# Tuning an antibody Fv against an HTH HARE-type domain

The target is an HTH HARE-type domain-containing protein from the Terrabacteria group.

Target sequence: MTVDDWVLEAVQLAGANGATVRDVQRRIDERHYEELAIDTIEASLATLLISERVTEQDGRWTFVRKTTKEDALKRLFGDA

Starting Fv, numbered sequentially along each chain: VH: EVTLKESGPALVKPTQTLTLTCTFSGFSLSTDDFNFGWIRQPPGKALEWLANIRFDDKKYYNPSLKNRLTISKDTSKNQVVLTMTNMDPVDTATYYCARGVIFSFRVWGQGTMVTVSS VL: DIQMTQSPSSLSASVGDRVTITCLASEDIIRLLAWYQQKPGKAPKLLIYAASKLKSGVPSRFSGSGSGTDYTLTISSLQPEDFATYYCQQSLNKLWTFGGGTKVEIK

The two are predicted to dock like this:
Amino acid sequence: MTVDDWVLEAVQLAGANGATVRDVQRRIDERHYEELAIDTIEASLATLLISERVTEQDGRWTFVRKTTKEDALKRLFGDA
Amino acid sequence: EVTLKESGPALVKPTQTLTLTCTFSGFSLSTDDFNFGWIRQPPGKALEWLANIRFDDKKYYNPSLKNRLTISKDTSKNQVVLTMTNMDPVDTATYYCARGVIFSFRVWGQGTMVTVSS
Amino acid sequence: DIQMTQSPSSLSASVGDRVTITCLASEDIIRLLAWYQQKPGKAPKLLIYAASKLKSGVPSRFSGSGSGTDYTLTISSLQPEDFATYYCQQSLNKLWTFGGGTKVEIK
């Protein structure tokens, strides 16, 4: 597994509320017992942003997921 | 809403030390990520980056000015401070502070004009 | 040190024109490039980050492109409020560097 894999996993687990860089560092430390440097995490997030695997709003990072047909139908007809 | 305001002297004599303070509101230094920067602009000229300070206290300086610059932060006062030594008339400029997020400056102060003259 | 060369230094254009501004980095900056707009007497404001991502609230007539060392800001149909100076900025090496600026003036 690469640093990018760990960072992406951490962002994905943060859900819709998103993760800050410090949140990503904490989540990786908790899950993989490695304290990655902030510079390393920021470089990984830049790579993931450019490859459109994550997005960012005001310092909070969220996972980018391709919309499936099931997701589109759920939005149109609800989750009843 | 994030706001930033620069403060400091409008006039400095050559050789003196300039101290500028950026006071901000609308986010927390203890929990929010940030990368504060200082940028200056001489009248009619281009923007020049001076220094950044990151939430983990990592500091980065413009290499051509590194020996003249010091940046620091005070979390209890919501302030970032820039000190620039040995001021010269060529340092006359508007000085901006800005909050950086994701490798770009998202929110800028209004700027403060500093004139260096005898 | 990464040098940023911005061209042209100034241009004259009419409302409705397509305007293209270029920024050349002295080394590959891997799309870590931002574009700013500055009007006289005002602080700069961010338009584009990560080479091509539009900041929220910025009109869609602004677009950014490029990779490696060569980057472009395009205004597809110039509006009266777009007459300003534009700056690029790289952030690869944490030593943030601005280009020299491009002044866009009324023809």

All structures and changes in binding here are computed predictions, and none has been checked by experiment.

## Trial 1

Heavy T31I/R54F is predicted to weaken binding relative to the starting design, which remains the incumbent. Heavy R54 lies against target I38 and forms salt bridges with target D39 and E42. Phenylalanine rests on E42 but offers no charge to complement it. Heavy position 31 also loses its backbone hydrogen bond to target R22, so either mutation could be responsible.

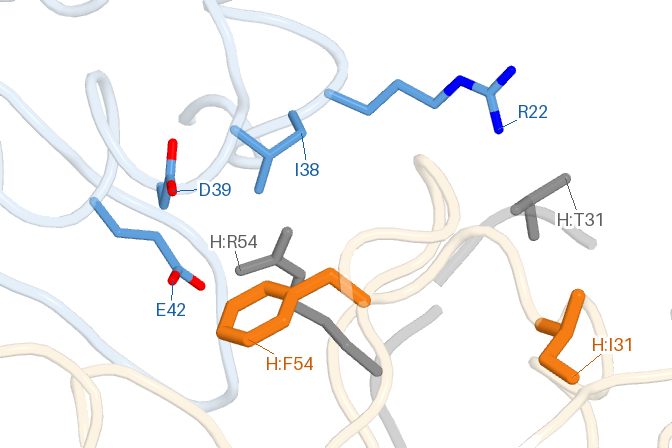
Heavy R54F and T31I with target R22, I38, D39 and E42, showing old side chains in gray, new ones in orange and target residues in blue. Each close-up shows one of several predicted models, with close polar atoms joined by dashes; a bond that most other predictions lack is treated as absent in the text.

## Trial 2

Heavy R54L/F103L is expected to hurt badly. The variant cannot be placed reliably on the target, so we can only reason from what is removed. Leucine cannot make the salt bridges of heavy R54, and it offers less surface than the heavy F103 ring that covers target E42 and A46.

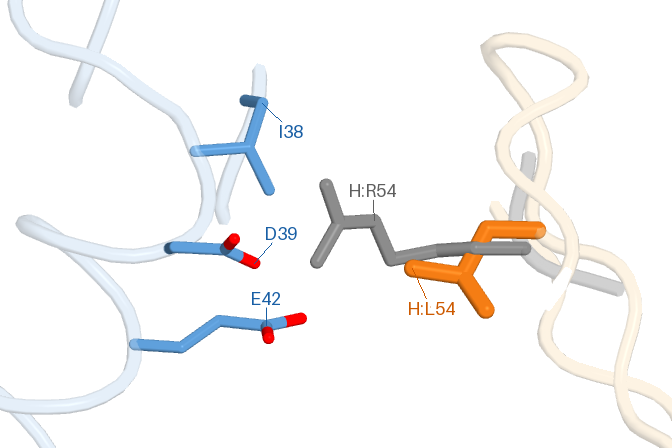
Heavy R54L, overlaid on the incumbent's pose, with target I38, D39 and E42.

## Trial 3

For heavy I102K/F103Y with light K94F, the predicted effect is strongly negative, and no trustworthy binding geometry emerges. In the incumbent, heavy I102 sits against target E56 and W61, while light K94 pairs with target D39 and E42. Burying new polar groups in CDR-H3 while removing that lysine's charge is a plausible cause.

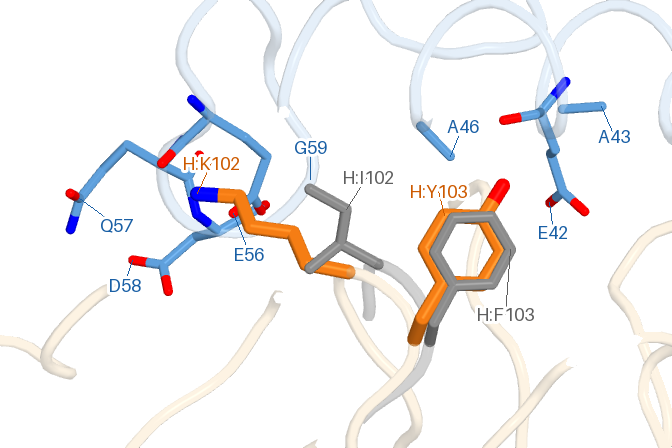
Heavy F103Y and I102K, superposed on the incumbent's pose, with target E42, A43, A46 and E56 through G59.

## Trial 4

Heavy L29F/R54F/F55T is predicted to impair binding severely, again leaving the pose uncertain. Heavy L29 only grazes target R22, but the heavy F55 ring spans target V21, R22 and I38, a surface threonine is probably too small to cover. The charge of heavy R54 disappears as well.

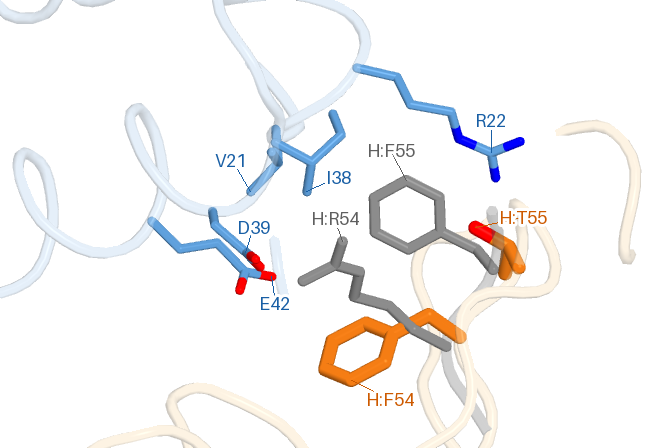
Heavy R54F and F55T, laid onto the incumbent's pose, with target V21, R22, I38, D39 and E42.

## Trial 5

Heavy I102A with light K94Y is predicted to improve binding, and both mutations enter the incumbent. Alanine still reaches target E56 and W61, suggesting that isoleucine's bulk is unnecessary. The tyrosine replaces salt bridges to target D39 and E42 with packing against D39 and a hydrogen bond to E42. Heavy V101 also shifts from target D58 to E56, and light A50 meets target L49. The credit cannot be divided between the mutations.

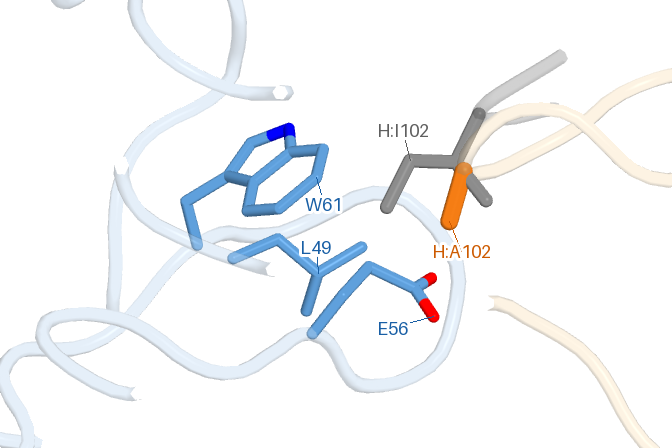
Heavy I102A with target L49, E56 and W61.

## Trial 6

Heavy F55I/K58N with light Y94N is predicted to be highly deleterious. Isoleucine keeps the ring's contact with target R22 but lets go of V21 and I38. Both asparagines merely brush target D39, giving up the heavy K58 salt bridge to it and the light Y94 hydrogen bond to target E42. Heavy D32 and D33 also release target R22, and a new hydrogen bond from heavy Y60 to target D39 does not compensate.

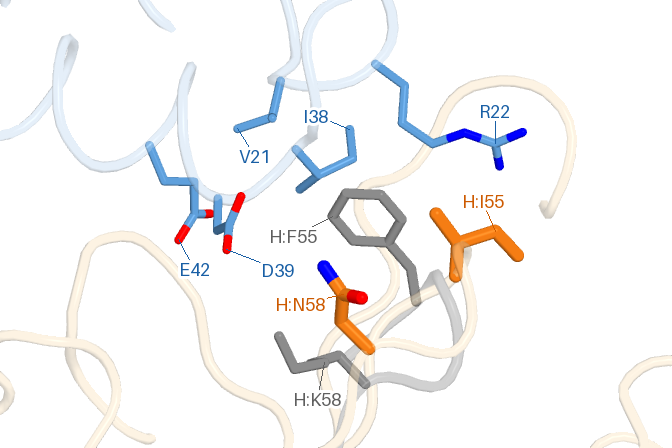
Heavy F55I and K58N beside target V21, R22, I38, D39 and E42.

## Trial 7

Pairing heavy F103L with light Y94R is expected to hurt a great deal. The arginine looks well matched, forming salt bridges with target D39 and E42 and a hydrogen bond to the D39 backbone. Leucine, however, hardly reaches target A46, where phenylalanine rested, and heavy F55 slips off target V21. Lost packing may outweigh the added charge pairing, though losing the tyrosine could matter too.

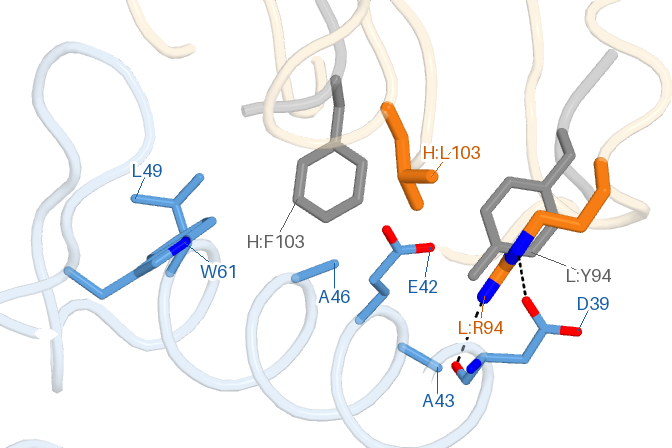
Light Y94R and heavy F103L with target D39, E42, A43, A46, L49 and W61.

## Trial 8

Heavy V101T/A102P is predicted to weaken binding sharply, and the complex has no dependable pose. Both original residues touch target E56, and the alanine also meets target W61. Proline restricts the backbone and removes an amide hydrogen, so it may distort CDR-H3, while threonine adds polarity next door.

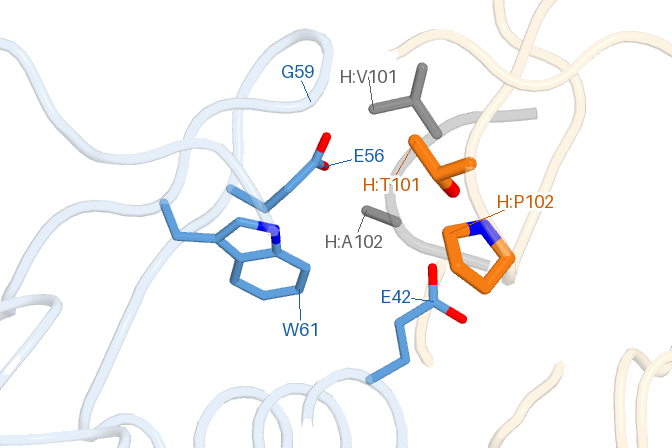
Heavy V101T and A102P near target E42, E56, G59 and W61.

## Trial 9

With heavy D32S/D33N/R54H and light R31L, the predicted effect is negative and large. The new contacts are too uncertain to read. In the incumbent, heavy D33 pairs with target R22 and heavy R54 with target D39 and E42, so neutral asparagine and mostly neutral histidine would erode charge complementarity. The other mutations cannot be judged separately.

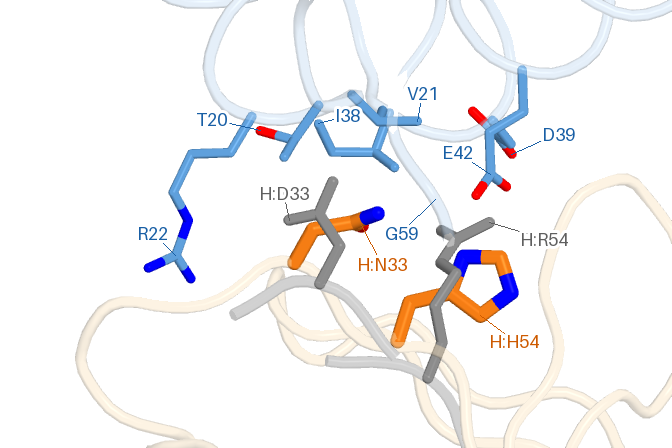
Heavy D33N and R54H with target T20, V21, R22, I38, D39 and E42.

## Trial 10

Heavy N35T with light I30K/N93S is expected to help, and this variant becomes the incumbent. The mutated residues' own contacts do not explain why: heavy 35 and light 93 have no stable target partner before or after, and light 30 still only skims target I50. Elsewhere, heavy D33 gains a hydrogen bond to target T20 and heavy F103 reaches target L45, which suggests an indirect adjustment of the loops.

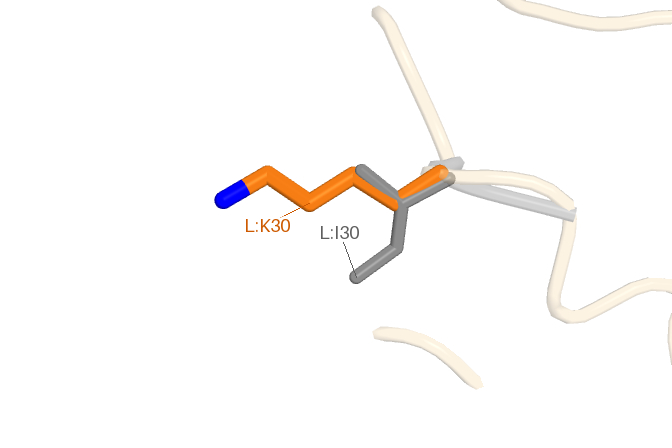
Light I30K, with no target residue near enough to draw.

## Trial 11

Heavy F34L/Y60F with light L32N/A50K is predicted to impair binding greatly, with no reliable placement on the target. The heavy positions make only glancing contact in the incumbent. Light L32, though, rests on target A46 and I50, and light A50 on target L49. This nonpolar helix face probably accommodates an amide and a long, charged lysine poorly.

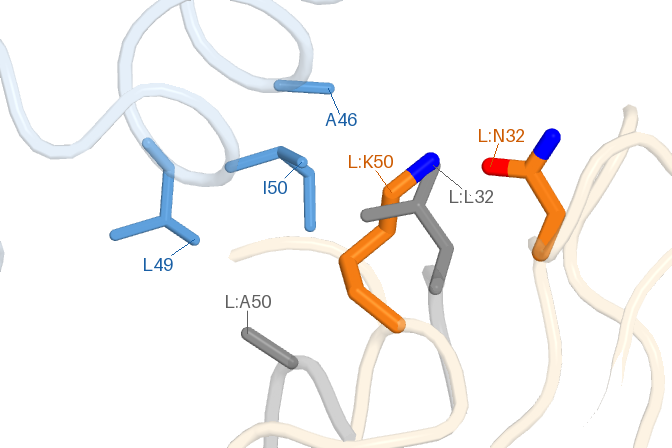
Light A50K and L32N beside target A46, L49 and I50.

## Trial 12

Heavy R54S with light Y49I/K53E is predicted to be strongly deleterious. Serine loses the arginine's hold on target I38, D39 and E42. Light 49 remains marginal, light 53 trades packing on target L49 for a hydrogen bond to target T55, and light K55 gains a salt bridge to target E56. These additions apparently cannot cover the losses, consistent with every earlier replacement of heavy R54.

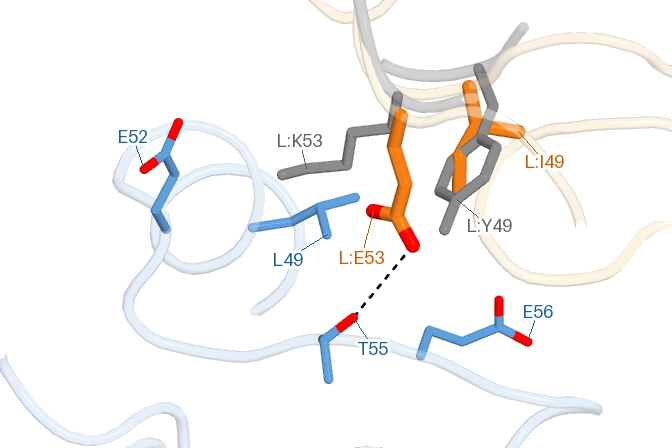
Light K53E and Y49I with target L49, E52, T55 and E56.

## Trial 13

Heavy T35N/A102I with light L32A/S93N is expected to hurt substantially. Apart from light L32A, which removes packing on target A46 and I50, these mutations restore starting residues. Heavy I102 keeps target W61 but leaves E56 for E42 and A46, while heavy F103 loses target L45 and heavy K58 loses its salt bridge to target D39. The larger side chain may be displacing the neighboring ring.

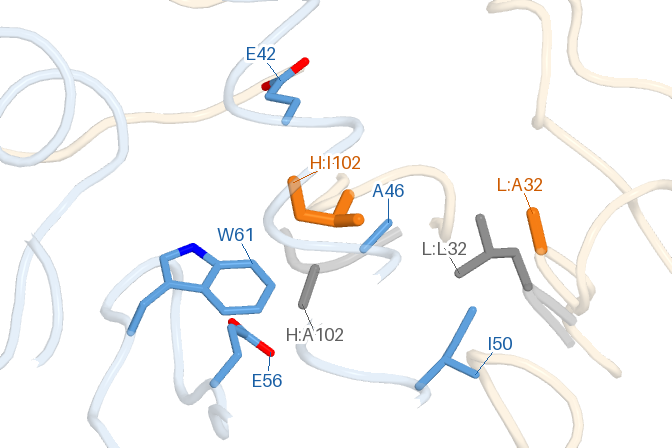
Heavy A102I and light L32A with target E42, A46, I50, E56 and W61.

## Trial 14

Heavy V101L/A102I with light R31I is predicted to weaken binding drastically. Heavy L101 retains target E56 and adds G59, and light I31 retains target I50. Heavy I102, however, abandons target E56 and W61 for E42. Once more heavy F103 loses target L45 and heavy K58 its salt bridge, and light L32 comes off target A46. The repetition points to crowding at heavy 102, without isolating it.

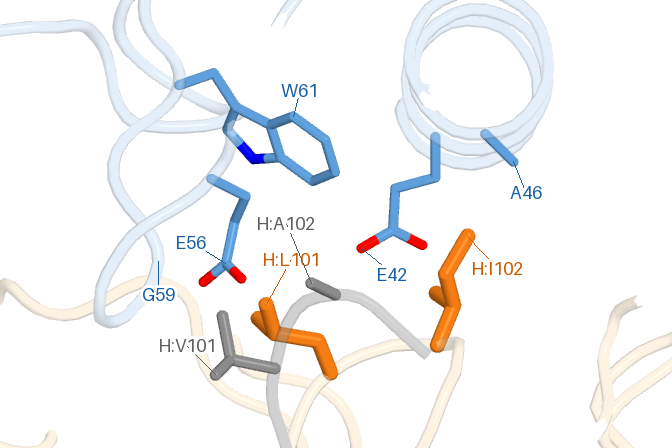
Heavy V101L and A102I among target E42, A46, E56, G59 and W61.

## Trial 15

For heavy Y60R/V101T with light R31Q, the predicted effect is negative. Heavy R60 finds no lasting target partner, and light Q31 preserves the contact with target I50. Heavy T101 only grazes target E56, where valine packed, and heavy A102 loses target E56 and W61. A loosened CDR-H3 seems the likeliest cost, despite a new salt bridge between light K53 and target E52.

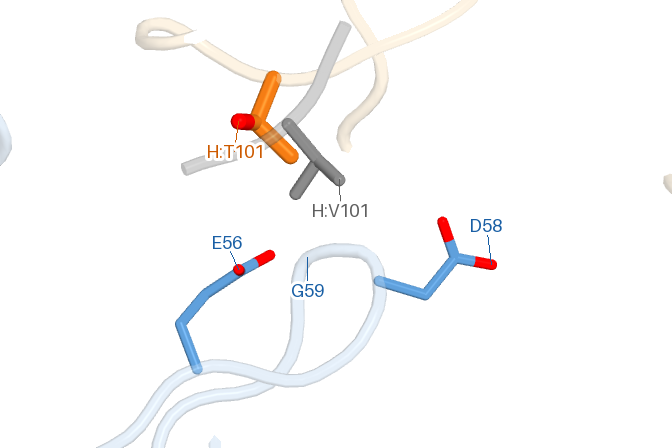
Heavy V101T with target E56, D58 and G59.

## Trial 16

Heavy F55H/F103Y with light R31H/Y49D is predicted to impair binding heavily. Heavy H55 keeps target R22 but loses V21 and I38. Heavy Y103 hydrogen bonds to the backbone of target E42 and A46 but gives up L45 and L49, as though satisfying the hydroxyl pulls the ring from its hydrophobic seat. Light H31 holds target I50, light D49 stays clear of the target, and heavy D32 and D33 lose their bonds to target R22.

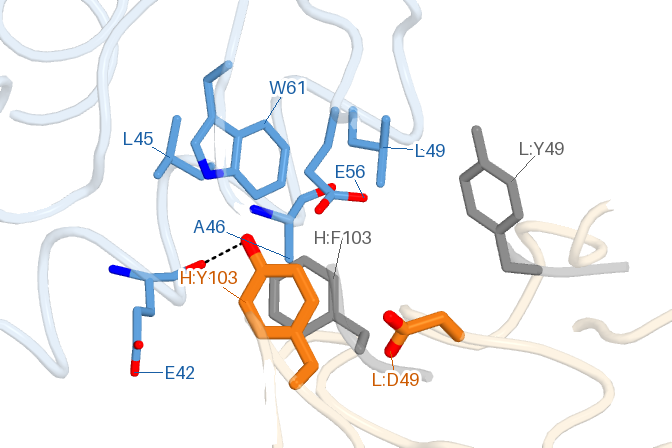
Heavy F103Y and light Y49D with target E42, L45, A46, L49, E56 and W61.

## Trial 17

Heavy S30A/D32S with light R31Q/K55Q is predicted to be beneficial, and the mutations are all kept. The contacts explain this only partly. Heavy 30 and 32 withdraw from target R22, losing a backbone hydrogen bond at 32, light Q31 still lies against target I50, and light 55 remains disengaged. Light K53 gains a salt bridge to target E52, which may contribute, although it did not rescue trial 15.

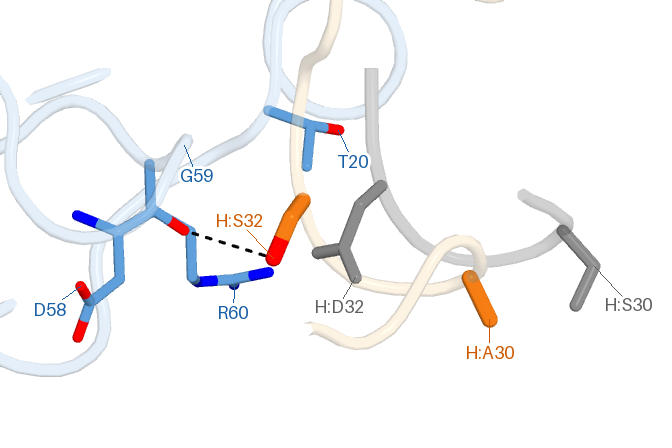
Heavy D32S and S30A with target T20, D58, G59 and R60.

## What this target wants from a binder

The best design is the trial 17 variant, predicted to bind far better than the start. It carries heavy S30A/D32S/N35T/I102A and light I30K/R31Q/K55Q/N93S/K94Y.

Final Fv: VH: EVTLKESGPALVKPTQTLTLTCTFSGFSLATSDFTFGWIRQPPGKALEWLANIRFDDKKYYNPSLKNRLTISKDTSKNQVVLTMTNMDPVDTATYYCARGVAFSFRVWGQGTMVTVSS VL: DIQMTQSPSSLSASVGDRVTITCLASEDIKQLLAWYQQKPGKAPKLLIYAASKLQSGVPSRFSGSGSGTDYTLTISSLQPEDFATYYCQQSLSYLWTFGGGTKVEIK

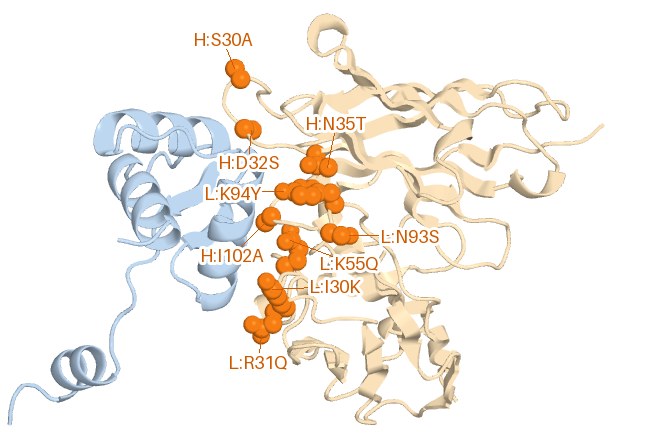
The final complex, with the target in pale blue, the binder in pale orange and side chains that differ from the start as orange spheres.

Because mutations always came in groups, the preferences at each position are inferences. The predictions favor a nonpolar center, with phenylalanine at heavy 103 against target L45, A46, L49 and W61. Beside it, they favor a small alanine at heavy 102 and valine at heavy 101, both touching target E56, which also pairs with heavy R106. Light L32, Y49 and A50 extend the packing over target A46 and L49, with light Q31 on target I50 and light K53 bridging to target E52.

At target D39 and E42, the predictions favor positive charge from heavy R54 and K58, together with a tyrosine at light 94 that both packs and donates a hydrogen bond. Target V21, R22 and I38 are best covered by phenylalanine at heavy 55, with heavy D33 hydrogen bonding to the V21 backbone.

The predictions disfavor replacing heavy R54, making either phenylalanine smaller or more polar, putting bulk or proline at heavy 102, and placing polar side chains at light 32 and 50. New salt bridges and hydrogen bonds are not expected to repay the loss of that central packing.